Nanobody substitutions against a DUF559 domain-containing protein

The target is a DUF559 domain-containing protein from Bacteroidales, possibly a single domain of it.

Target sequence: MYDYETANPDRYRLLKEFARKNRARMTPCEKALWEKLRKLSCGIKFRRQHPISNYIADFICLERKLIIEVDGKYHESPEQKAHDEIRTHDLEAYGYTILRFTNEDVTYNLQTVINNIKDYVLYK

Starting nanobody, numbered sequentially rather than by an antibody scheme: QLQLVESGGGLVQAGGSLRLSCTASGSRPVMGWFRQGPGKEREFVAVIGPVSGATYYVDSVKGRFTISRDNAKNTLYLQMNSLKSEDTAVYYCAADDPLQNRFGYWGKGTRVTVSS

Predicted complex (target, then binder):
Amino acid sequence: MYDYETANPDRYRLLKEFARKNRARMTPCEKALWEKLRKLSCGIKFRRQHPISNYIADFICLERKLIIEVDGKYHESPEQKAHDEIRTHDLEAYGYTILRFTNEDVTYNLQTVINNIKDYVLYK
Amino acid sequence: QLQLVESGGGLVQAGGSLRLSCTASGSRPVMGWFRQGPGKEREFVAVIGPVSGATYYVDSVKGRFTISRDNAKNTLYLQMNSLKSEDTAVYYCAADDPLQNRFGYWGKGTRVTVSS
């Protein structure tokens, strides 16, 4: 269940191909966060650009059902907020919690971002 | 490539109704309608999800417009009632781009003109 089995069966091939392309084109903020997440020594495994449902998660912990997304300022528009709410509801129906951080959060407050994530997955 | 084709636009009197349709060449989880009026930037009108049926509308159309979809036909609808002159615009169908988690596919648009 840890590979692309989280994607809907009819969509997993398409999402798998998109996820592969996205891993090759990660932003600097995504790369910085990924380097921290992949090195977490607490036995919690994160994956990047992982197909789930009809979507691709930026980062996902399957064991804790947690998705982490790094969002740019374009998420302030009304249409993007509506899109994000729909996406959140769909992923929550799969039992997932979504934590969102801005590019600015990751760029200027990376350790705080990591501490928040660790608090969620370790001490909740 | 996802293809989106709108239809149903036209000339209508204020207070009248129109129903727009958008046929998609494939399925996407989030779809929506946008519009661009004369001299204005494109703005969202309504957004709809796949599973919960959740819908969101810009305030100016709430209670007058209804977005719906038929997933079996890959078709998106916009029922526009109580039309006003300020609703005059080119209406665009839009679909989710899973690579960017935002709208990334657009139709060519269908024109709606509301005469006073």
């Amino acid at each position: 269940m840890y590979d692309y089995e989280t994607a809907n069966p009819d969509r997993y091939r398409l999402l798998k191909e998109f996820a592969r392309k996205n891993r090759a084109r990660m932003t600097p903020c995504e790369k910085a966060l990924w380097e921290k997440l992949r090195k977490l020594s607490c036995g919690i495994k994160f994956r990047r650009q992982h197909p789930i449902s009809n979507y691709i998660a930026d980062f996902i912990c399957l064991e804790r059902k947690l998705i982490i997304e790094v969002d740019g300022k374009y998420h302030e528009s009304p249409e993007q907020k509506a899109h994000d709410e729909i996406r959140t509801h769909d992923l929550e129906a799969y039992g997932y919690t979504i934590l969102r951080f801005t590019n600015e959060d990751v760029t200027y407050n990376l350790q705080t971002v990591i501490n928040n994530i660790k608090d969620y997955v370790l001490y909740k | 490539q996802l293809q989106l084709v709108e239809s149903g636009g036209g000339l209508v009197q204020a207070g009248g109704s129109l129903r727009l349709s958008c046929t998609a060449s494939g399925s996407r989880p989030v779809m929506g309608w946008f519009r661009q009026g004369p001299g204005k930037e494109r703005e969202f009108v309504a957004v709809i999800g796949p599973v919960s049926g959740a819908t969101y509308y810009v305030d100016s159309v709430k209670g007058r417009f209804t977005i719906s979809r038929d997933n079996a036909k890959n078709t998106l609808y916009l029922q526009m009632n109580s039309l006003k002159s300020e609703d005059t615009a080119v209406y665009y169908c839009a679909a989710d781009d899973p690579l960017q988690n935002r709208f990334g596919y657009w139709g060519k648009g269908t024109r709606v003109t509301v005469s006073s």

All structures and effects on binding described here are computed, not measured.

Would the L99F+N101D mutant be expected to bind the target less well than the starting design?

Prediction: Yes, less well. In the starting binder, Leu99 rests against target Phe18, while Asn101 hydrogen-bonds to target Arg87 and, through its backbone, to Gln80. The mutant cannot be placed reliably, so the effects of the added ring and negative charge are unclear. The starting design remains the current lead.

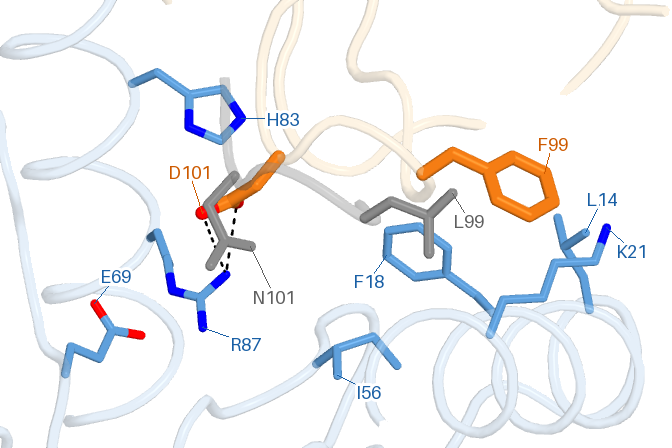
L99F+N101D near target Phe18, His83 and Arg87, with old side chains in gray, new ones in orange and target residues in blue. Dashes in these pictures mark polar contacts in a single prediction; the text goes by what most predictions agree on, which may be fewer bonds.

Would you expect P50G+F103L to help this binder engage the target?

Prediction: No, engagement seems unaffected. Gly50 gives up proline's packing against target Asp90, and Leu103 only grazes target His83, where phenylalanine sits firmly. Binder Val51 and Ser52 pick up contacts with target Asp90, and Ser52 also with His89, which may compensate. Neither substitution is kept.

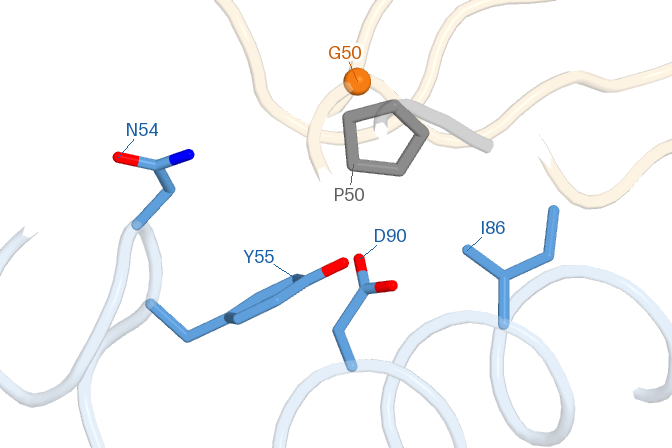
P50G beside target Asn54, Tyr55, Ile86 and Asp90.

Does D96Y+L99A strengthen the modelled binding to the target?

Prediction: No, binding stays about the same. Tyr96 trades aspartate's hydrogen bond to target His83 for one to Gln80 and lies against both, while Ala99 still reaches target Phe18. The binder shifts, gaining some packing but losing hydrogen bonds to target Arg11 and Arg87. The current lead stays.

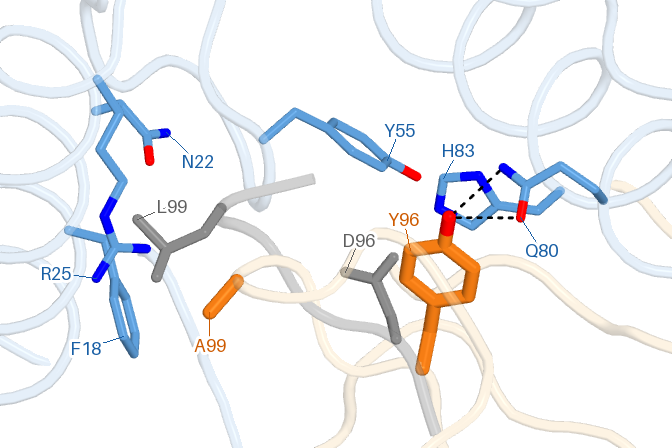
D96Y+L99A with target Phe18, Gln80 and His83.

Would the D96T+N101V mutant be predicted to bind less well than the current lead?

Prediction: Yes, far less well. Binder Asp96 and Asn101 hydrogen-bond to target His83 and Arg87, respectively. Valine's side chain cannot form such a bond, and threonine lacks aspartate's charge. Lost polar contacts are a plausible cause, though the mutant's placement is uncertain.

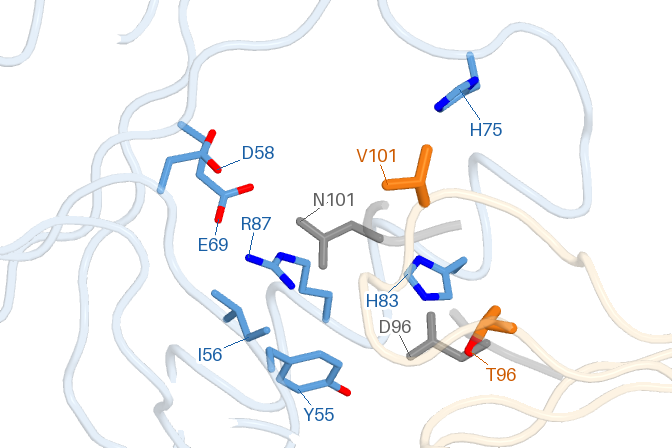
D96T+N101V near target Tyr55, His83 and Arg87.

Would you expect R28Y+P29I to improve engagement of the target?

Prediction: No, it should hinder engagement. Tyrosine removes the positive charge that binder Arg28 holds near target Arg11, but isoleucine replaces a proline nestled against target Asn54 and Tyr55. No dependable complex emerges to show which change matters.

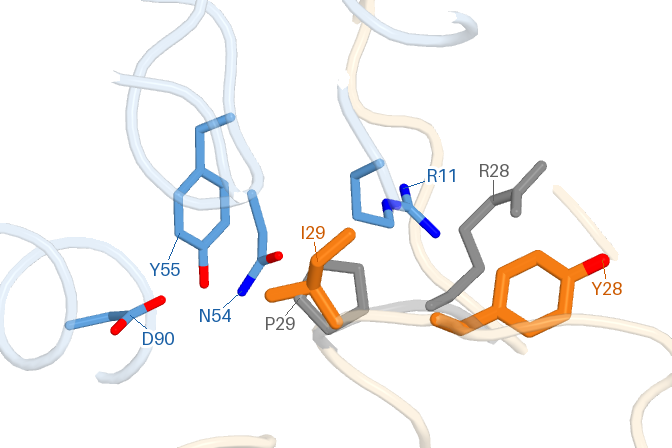
R28Y+P29I beside target Arg11, Asn54 and Tyr55.

Does Y56I+F103N strengthen the predicted binding?

Prediction: No, binding gets much weaker. Binder Tyr56 covers Ala82, Glu85 and Ile86 on a target helix and hydrogen-bonds to Glu85, while binder Phe103 meets His83 of that helix. Removing both rings probably strips away useful packing, although the new contacts cannot be assigned.

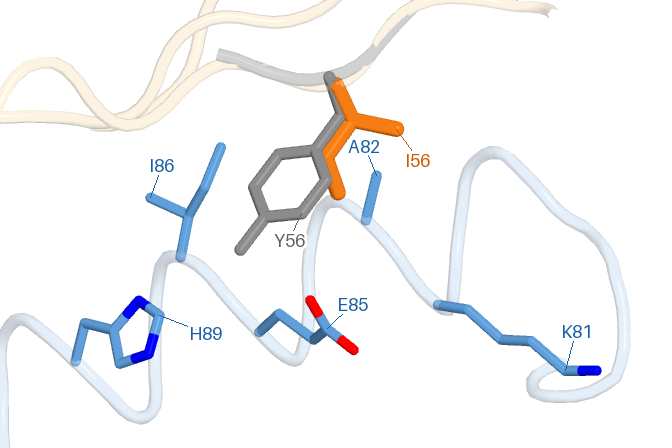
Y56I, laid onto the earlier design's pose, with target Ala82, Glu85 and Ile86.

Would the R28T+L99N mutant be expected to bind less well than the current lead?

Prediction: No, it would bind better. Neutral Thr28 only brushes target Arg11, ending the close approach of like charges. Asn99 keeps leucine's contact with target Phe18 and adds a hydrogen bond to target Asn22. Either change could explain the gain, which comes despite binder Val47 leaving target Ile86. This mutant becomes the current lead.

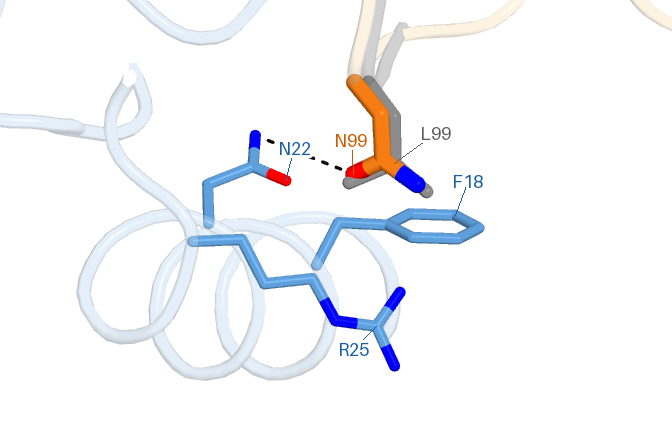
L99N with target Phe18, Asn22 and Arg25.

Would you expect P29M+P98E to help the binder engage the target?

Prediction: No, it should hinder engagement severely. Binder Pro29 sits against target Arg11, Asn54 and Tyr55, and binder Pro98 against target Leu15, Phe18 and Ile56. Charged glutamate probably suits that second, hydrophobic patch poorly, but there is no trustworthy structure to check this against.

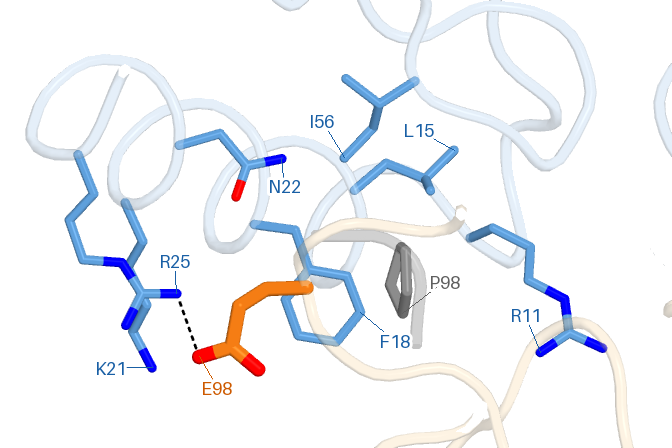
P98E near target Leu15, Phe18 and Ile56.

Does P29D+I48L make the computed binding stronger?

Prediction: No, binding gets weaker. Asp29 forms a salt bridge with target Arg11 and stays against Asn54, but loses proline's contact with Tyr55. Binder residue 48 hardly reaches target Ile86 in either form. Binder Tyr56 loses its hydrogen bond to target Glu85 while packing grows elsewhere, so the contacts offer no clear explanation.

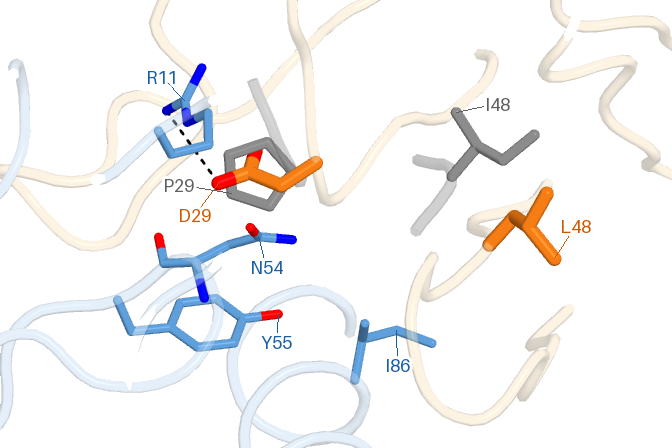
P29D+I48L with target Arg11, Asn54, Tyr55 and Ile86.

Would the P29H+N101D mutant be predicted to bind less well than the current lead?

Prediction: Yes, less well. It alters both the proline beside target Asn54 and Tyr55 and the asparagine bonded to target Arg87, and its binding geometry is unresolved. Aspartate might seem a natural partner for arginine, but target Asp58 and Glu69 lie nearby and may repel it.

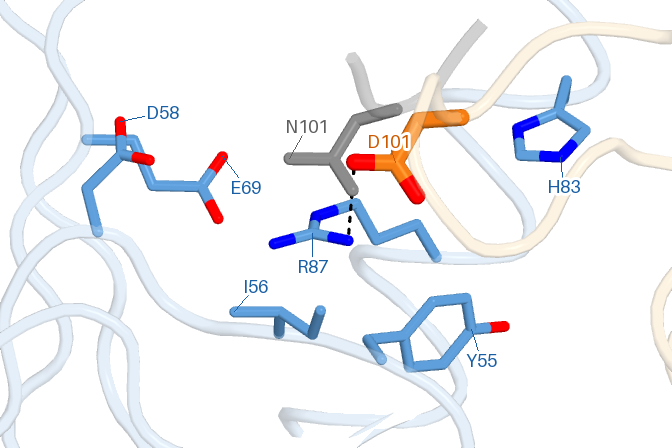
N101D among target Asp58, Glu69, His83 and Arg87.

Would you expect G49I+F103H to aid engagement of the target?

Prediction: No, it should greatly hinder engagement. Binder Gly49 lies just within reach of target Ile86, where a branched side chain could cause crowding. Histidine offers target His83 a smaller, more polar ring than binder Phe103 does. Both explanations are tentative because the mutant has no reliable position on the target.

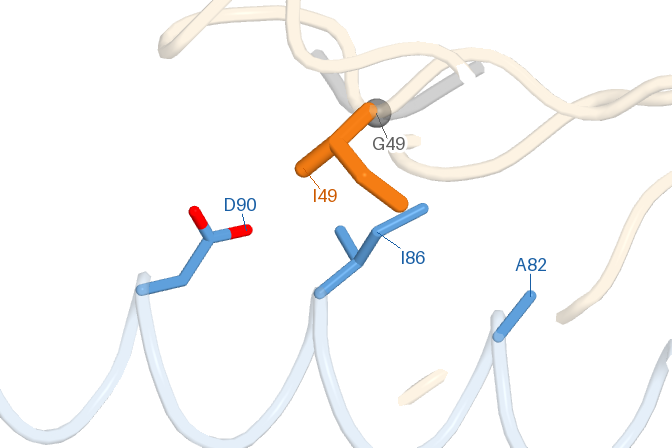
G49I, laid onto the earlier design's pose, with target Ala82, Ile86 and Asp90.

Does P29W+N101Y strengthen the modelled binding?

Prediction: No, it weakens binding. Trp29 spreads over target Arg11, Leu14, Leu15 and Asn54, leaving Tyr55. Tyr101 retains the bonds to target Gln80 and Arg87 and adds others to Ile56 and His83. However, binder Ser27 and Tyr56 lose their hydrogen bonds, and binder Pro98 leaves target Leu15. The large rings may make their contacts at the expense of the surrounding fit.

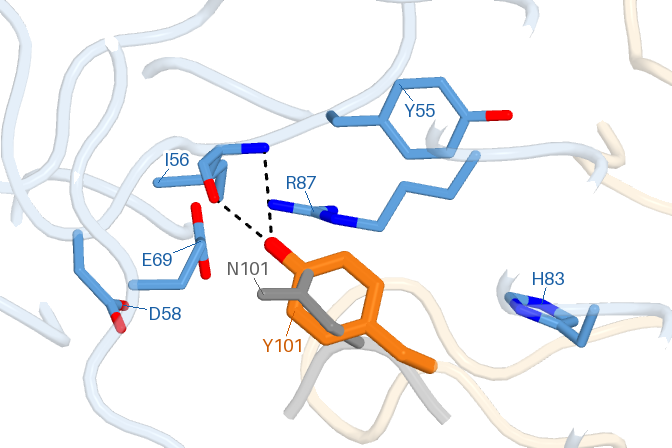
N101Y with target Ile56, His83 and Arg87.

Would the S27R+V47I mutant be expected to bind less well than the current lead?

Prediction: Yes, less well. Arg27 preserves serine's backbone hydrogen bond to target Arg11 and adds a salt bridge to target Asp10. Ile47 meets target Glu79 and Ile86 instead of Ala82. These contacts look reasonable and do not account for the decline.

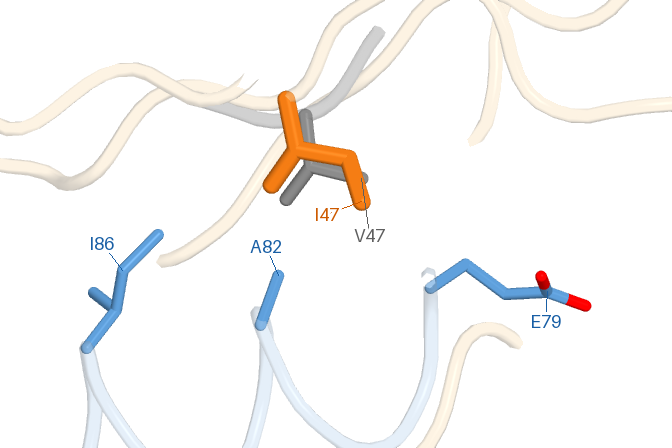
V47I beside target Glu79, Ala82 and Ile86.

Would you expect D96L+N101W to help this binder engage the target?

Prediction: No, it should hinder engagement severely. In the current lead, binder Asp96 hydrogen-bonds to target His83, and binder Asn101 to target Gln80 and Arg87. Leucine's side chain cannot hydrogen-bond, and tryptophan may be too large for the space asparagine fills. This remains an inference, since it is unclear how the mutant sits on the target.

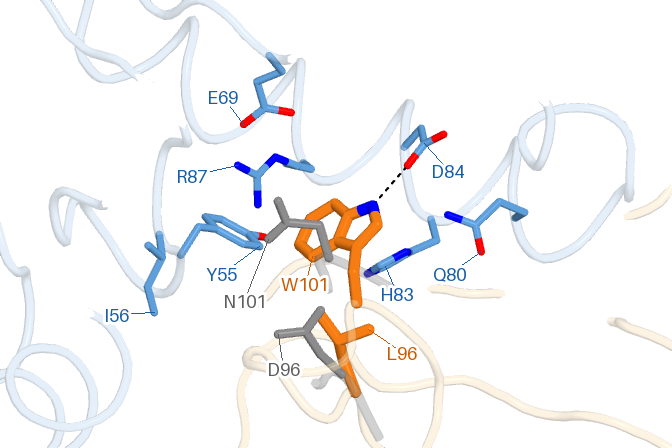
D96L+N101W near target Gln80, His83 and Arg87.

Does T28D+R102L strengthen the predicted binding?

Prediction: No, binding gets weaker. Despite its opposite charge, Asp28 only skims target Arg11, as threonine does, and forms no salt bridge. Binder residue 102 remains at the fringe of target Gln80 and His83. Packing increases elsewhere, but binder Ser27 loses its backbone hydrogen bond to target Arg11, which may contribute.

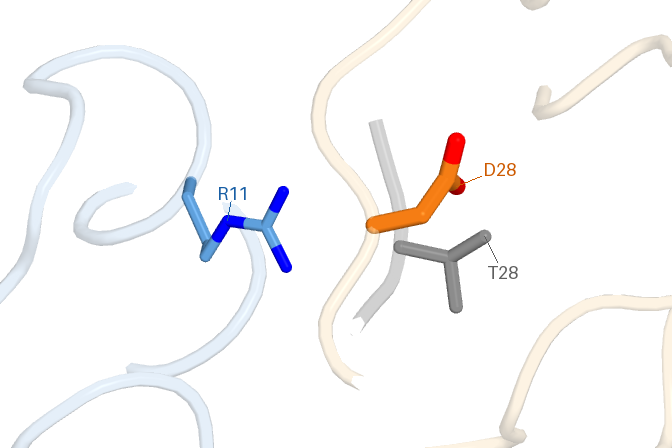
T28D next to target Arg11.

Would the P29Y+N99Y mutant be predicted to bind less well than the current lead?

Prediction: Yes, far less well. Bulky rings replace the compact proline at target Asn54 and Tyr55 and the asparagine that both touches target Phe18 and hydrogen-bonds to Asn22. Crowding is possible at either site, but the modelled complex is too uncertain to tell.

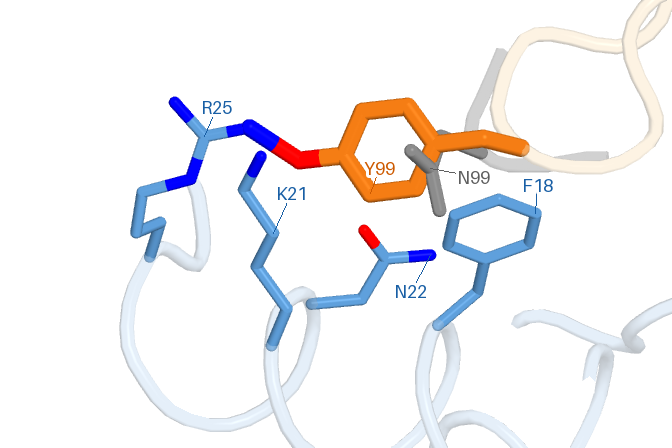
N99Y near target Phe18, Lys21, Asn22 and Arg25.

Would you expect P29G+P50G to improve engagement of the target?

Prediction: Yes, it should help greatly. Gly29 retains little of proline's packing, but its neighbors Thr28 and Val30 now make backbone hydrogen bonds to target Asn54 and Tyr55, respectively. Gly50 replaces packing against target Asp90 with a backbone hydrogen bond. Glycine's flexibility and small size probably let the loops settle closer, outweighing the lost bond from binder Tyr56 to target Glu85. Neither substitution is tested alone, so the credit belongs to the pair. This mutant becomes the current lead.

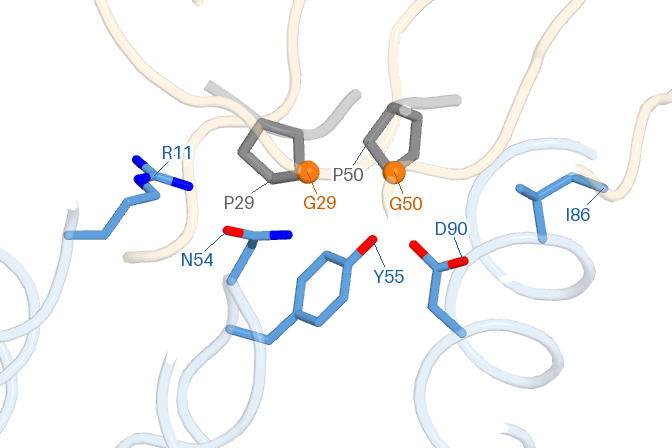
P29G+P50G with target Asn54, Tyr55 and Asp90.

Does G49Y+N101R make the computed binding stronger?

Prediction: No, binding gets far weaker. Tyr49 presses against target Ile86, which glycine scarcely reaches. Arg101 forms salt bridges with target Asp58, Glu69 and Asp71, but replaces asparagine's hydrogen bond to target Arg87 with a nearby like charge. Binder Ser27 and Thr28 also lose hydrogen bonds to target Asp10 and Asn54. Repulsion and a disturbed loop may outweigh the new charge pairs.

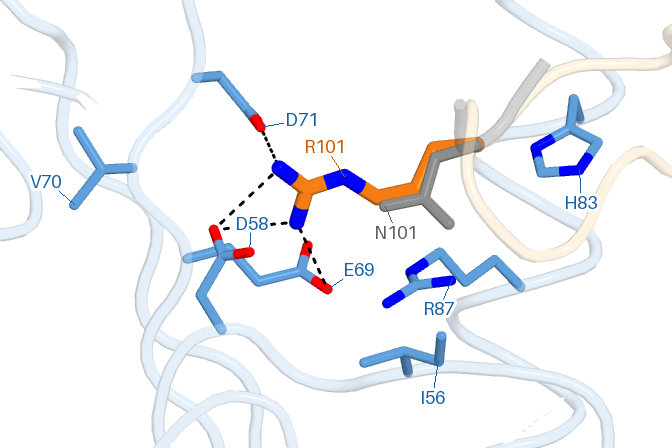
N101R among target Asp58, Glu69, Asp71 and Arg87.

The best design carries R28T+P29G+P50G+L99N and is predicted to bind far better than the starting nanobody.

Final sequence: QLQLVESGGGLVQAGGSLRLSCTASGSTGVMGWFRQGPGKEREFVAVIGGVSGATYYVDSVKGRFTISRDNAKNTLYLQMNSLKSEDTAVYYCAADDPNQNRFGYWGKGTRVTVSS

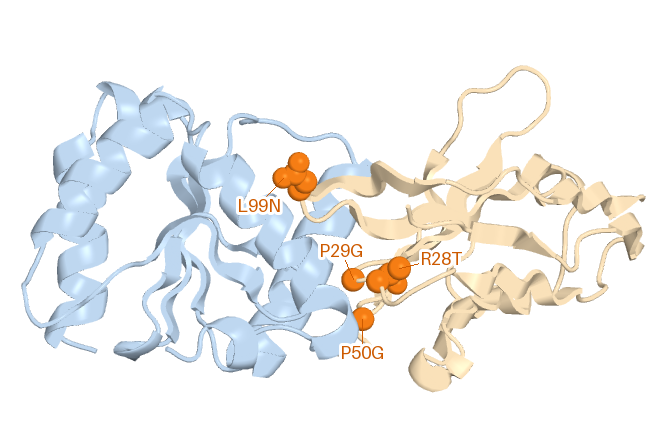
The whole final complex, with the target in pale blue, the binder in pale orange and side chains that differ from the start as orange spheres.

The predictions favor a binder that covers the target helix from Pro78 to Tyr94 with aromatic and other hydrophobic side chains, here Val30, Phe34, Phe44, Val47, Val51, Tyr56 and Phe103. Binder Pro98 supplies a nonpolar surface for target Leu15 and Phe18. Compact polar side chains complete the fit: binder Asp96, Asn99 and Asn101 hydrogen-bond to target His83, Asn22 and Arg87, respectively.

They also favor small residues that let the binder's backbone take part. Ser27 and neutral Thr28 lie along target Asp10, Arg11 and Asn54, while glycines at binder positions 29 and 50 together accompany backbone bonds to target Asn54, Tyr55 and Asp90.

The predictions disfavor mutants with bulky side chains at binder positions 29, 49 or 99, a negative charge at 98, polar replacements for Phe103, or any tested replacement of Asn101, although each of these warnings rests on paired substitutions. Positive charge close to target Arg11 or Arg87 also appears best avoided, and an added salt bridge is no assurance of stronger predicted binding.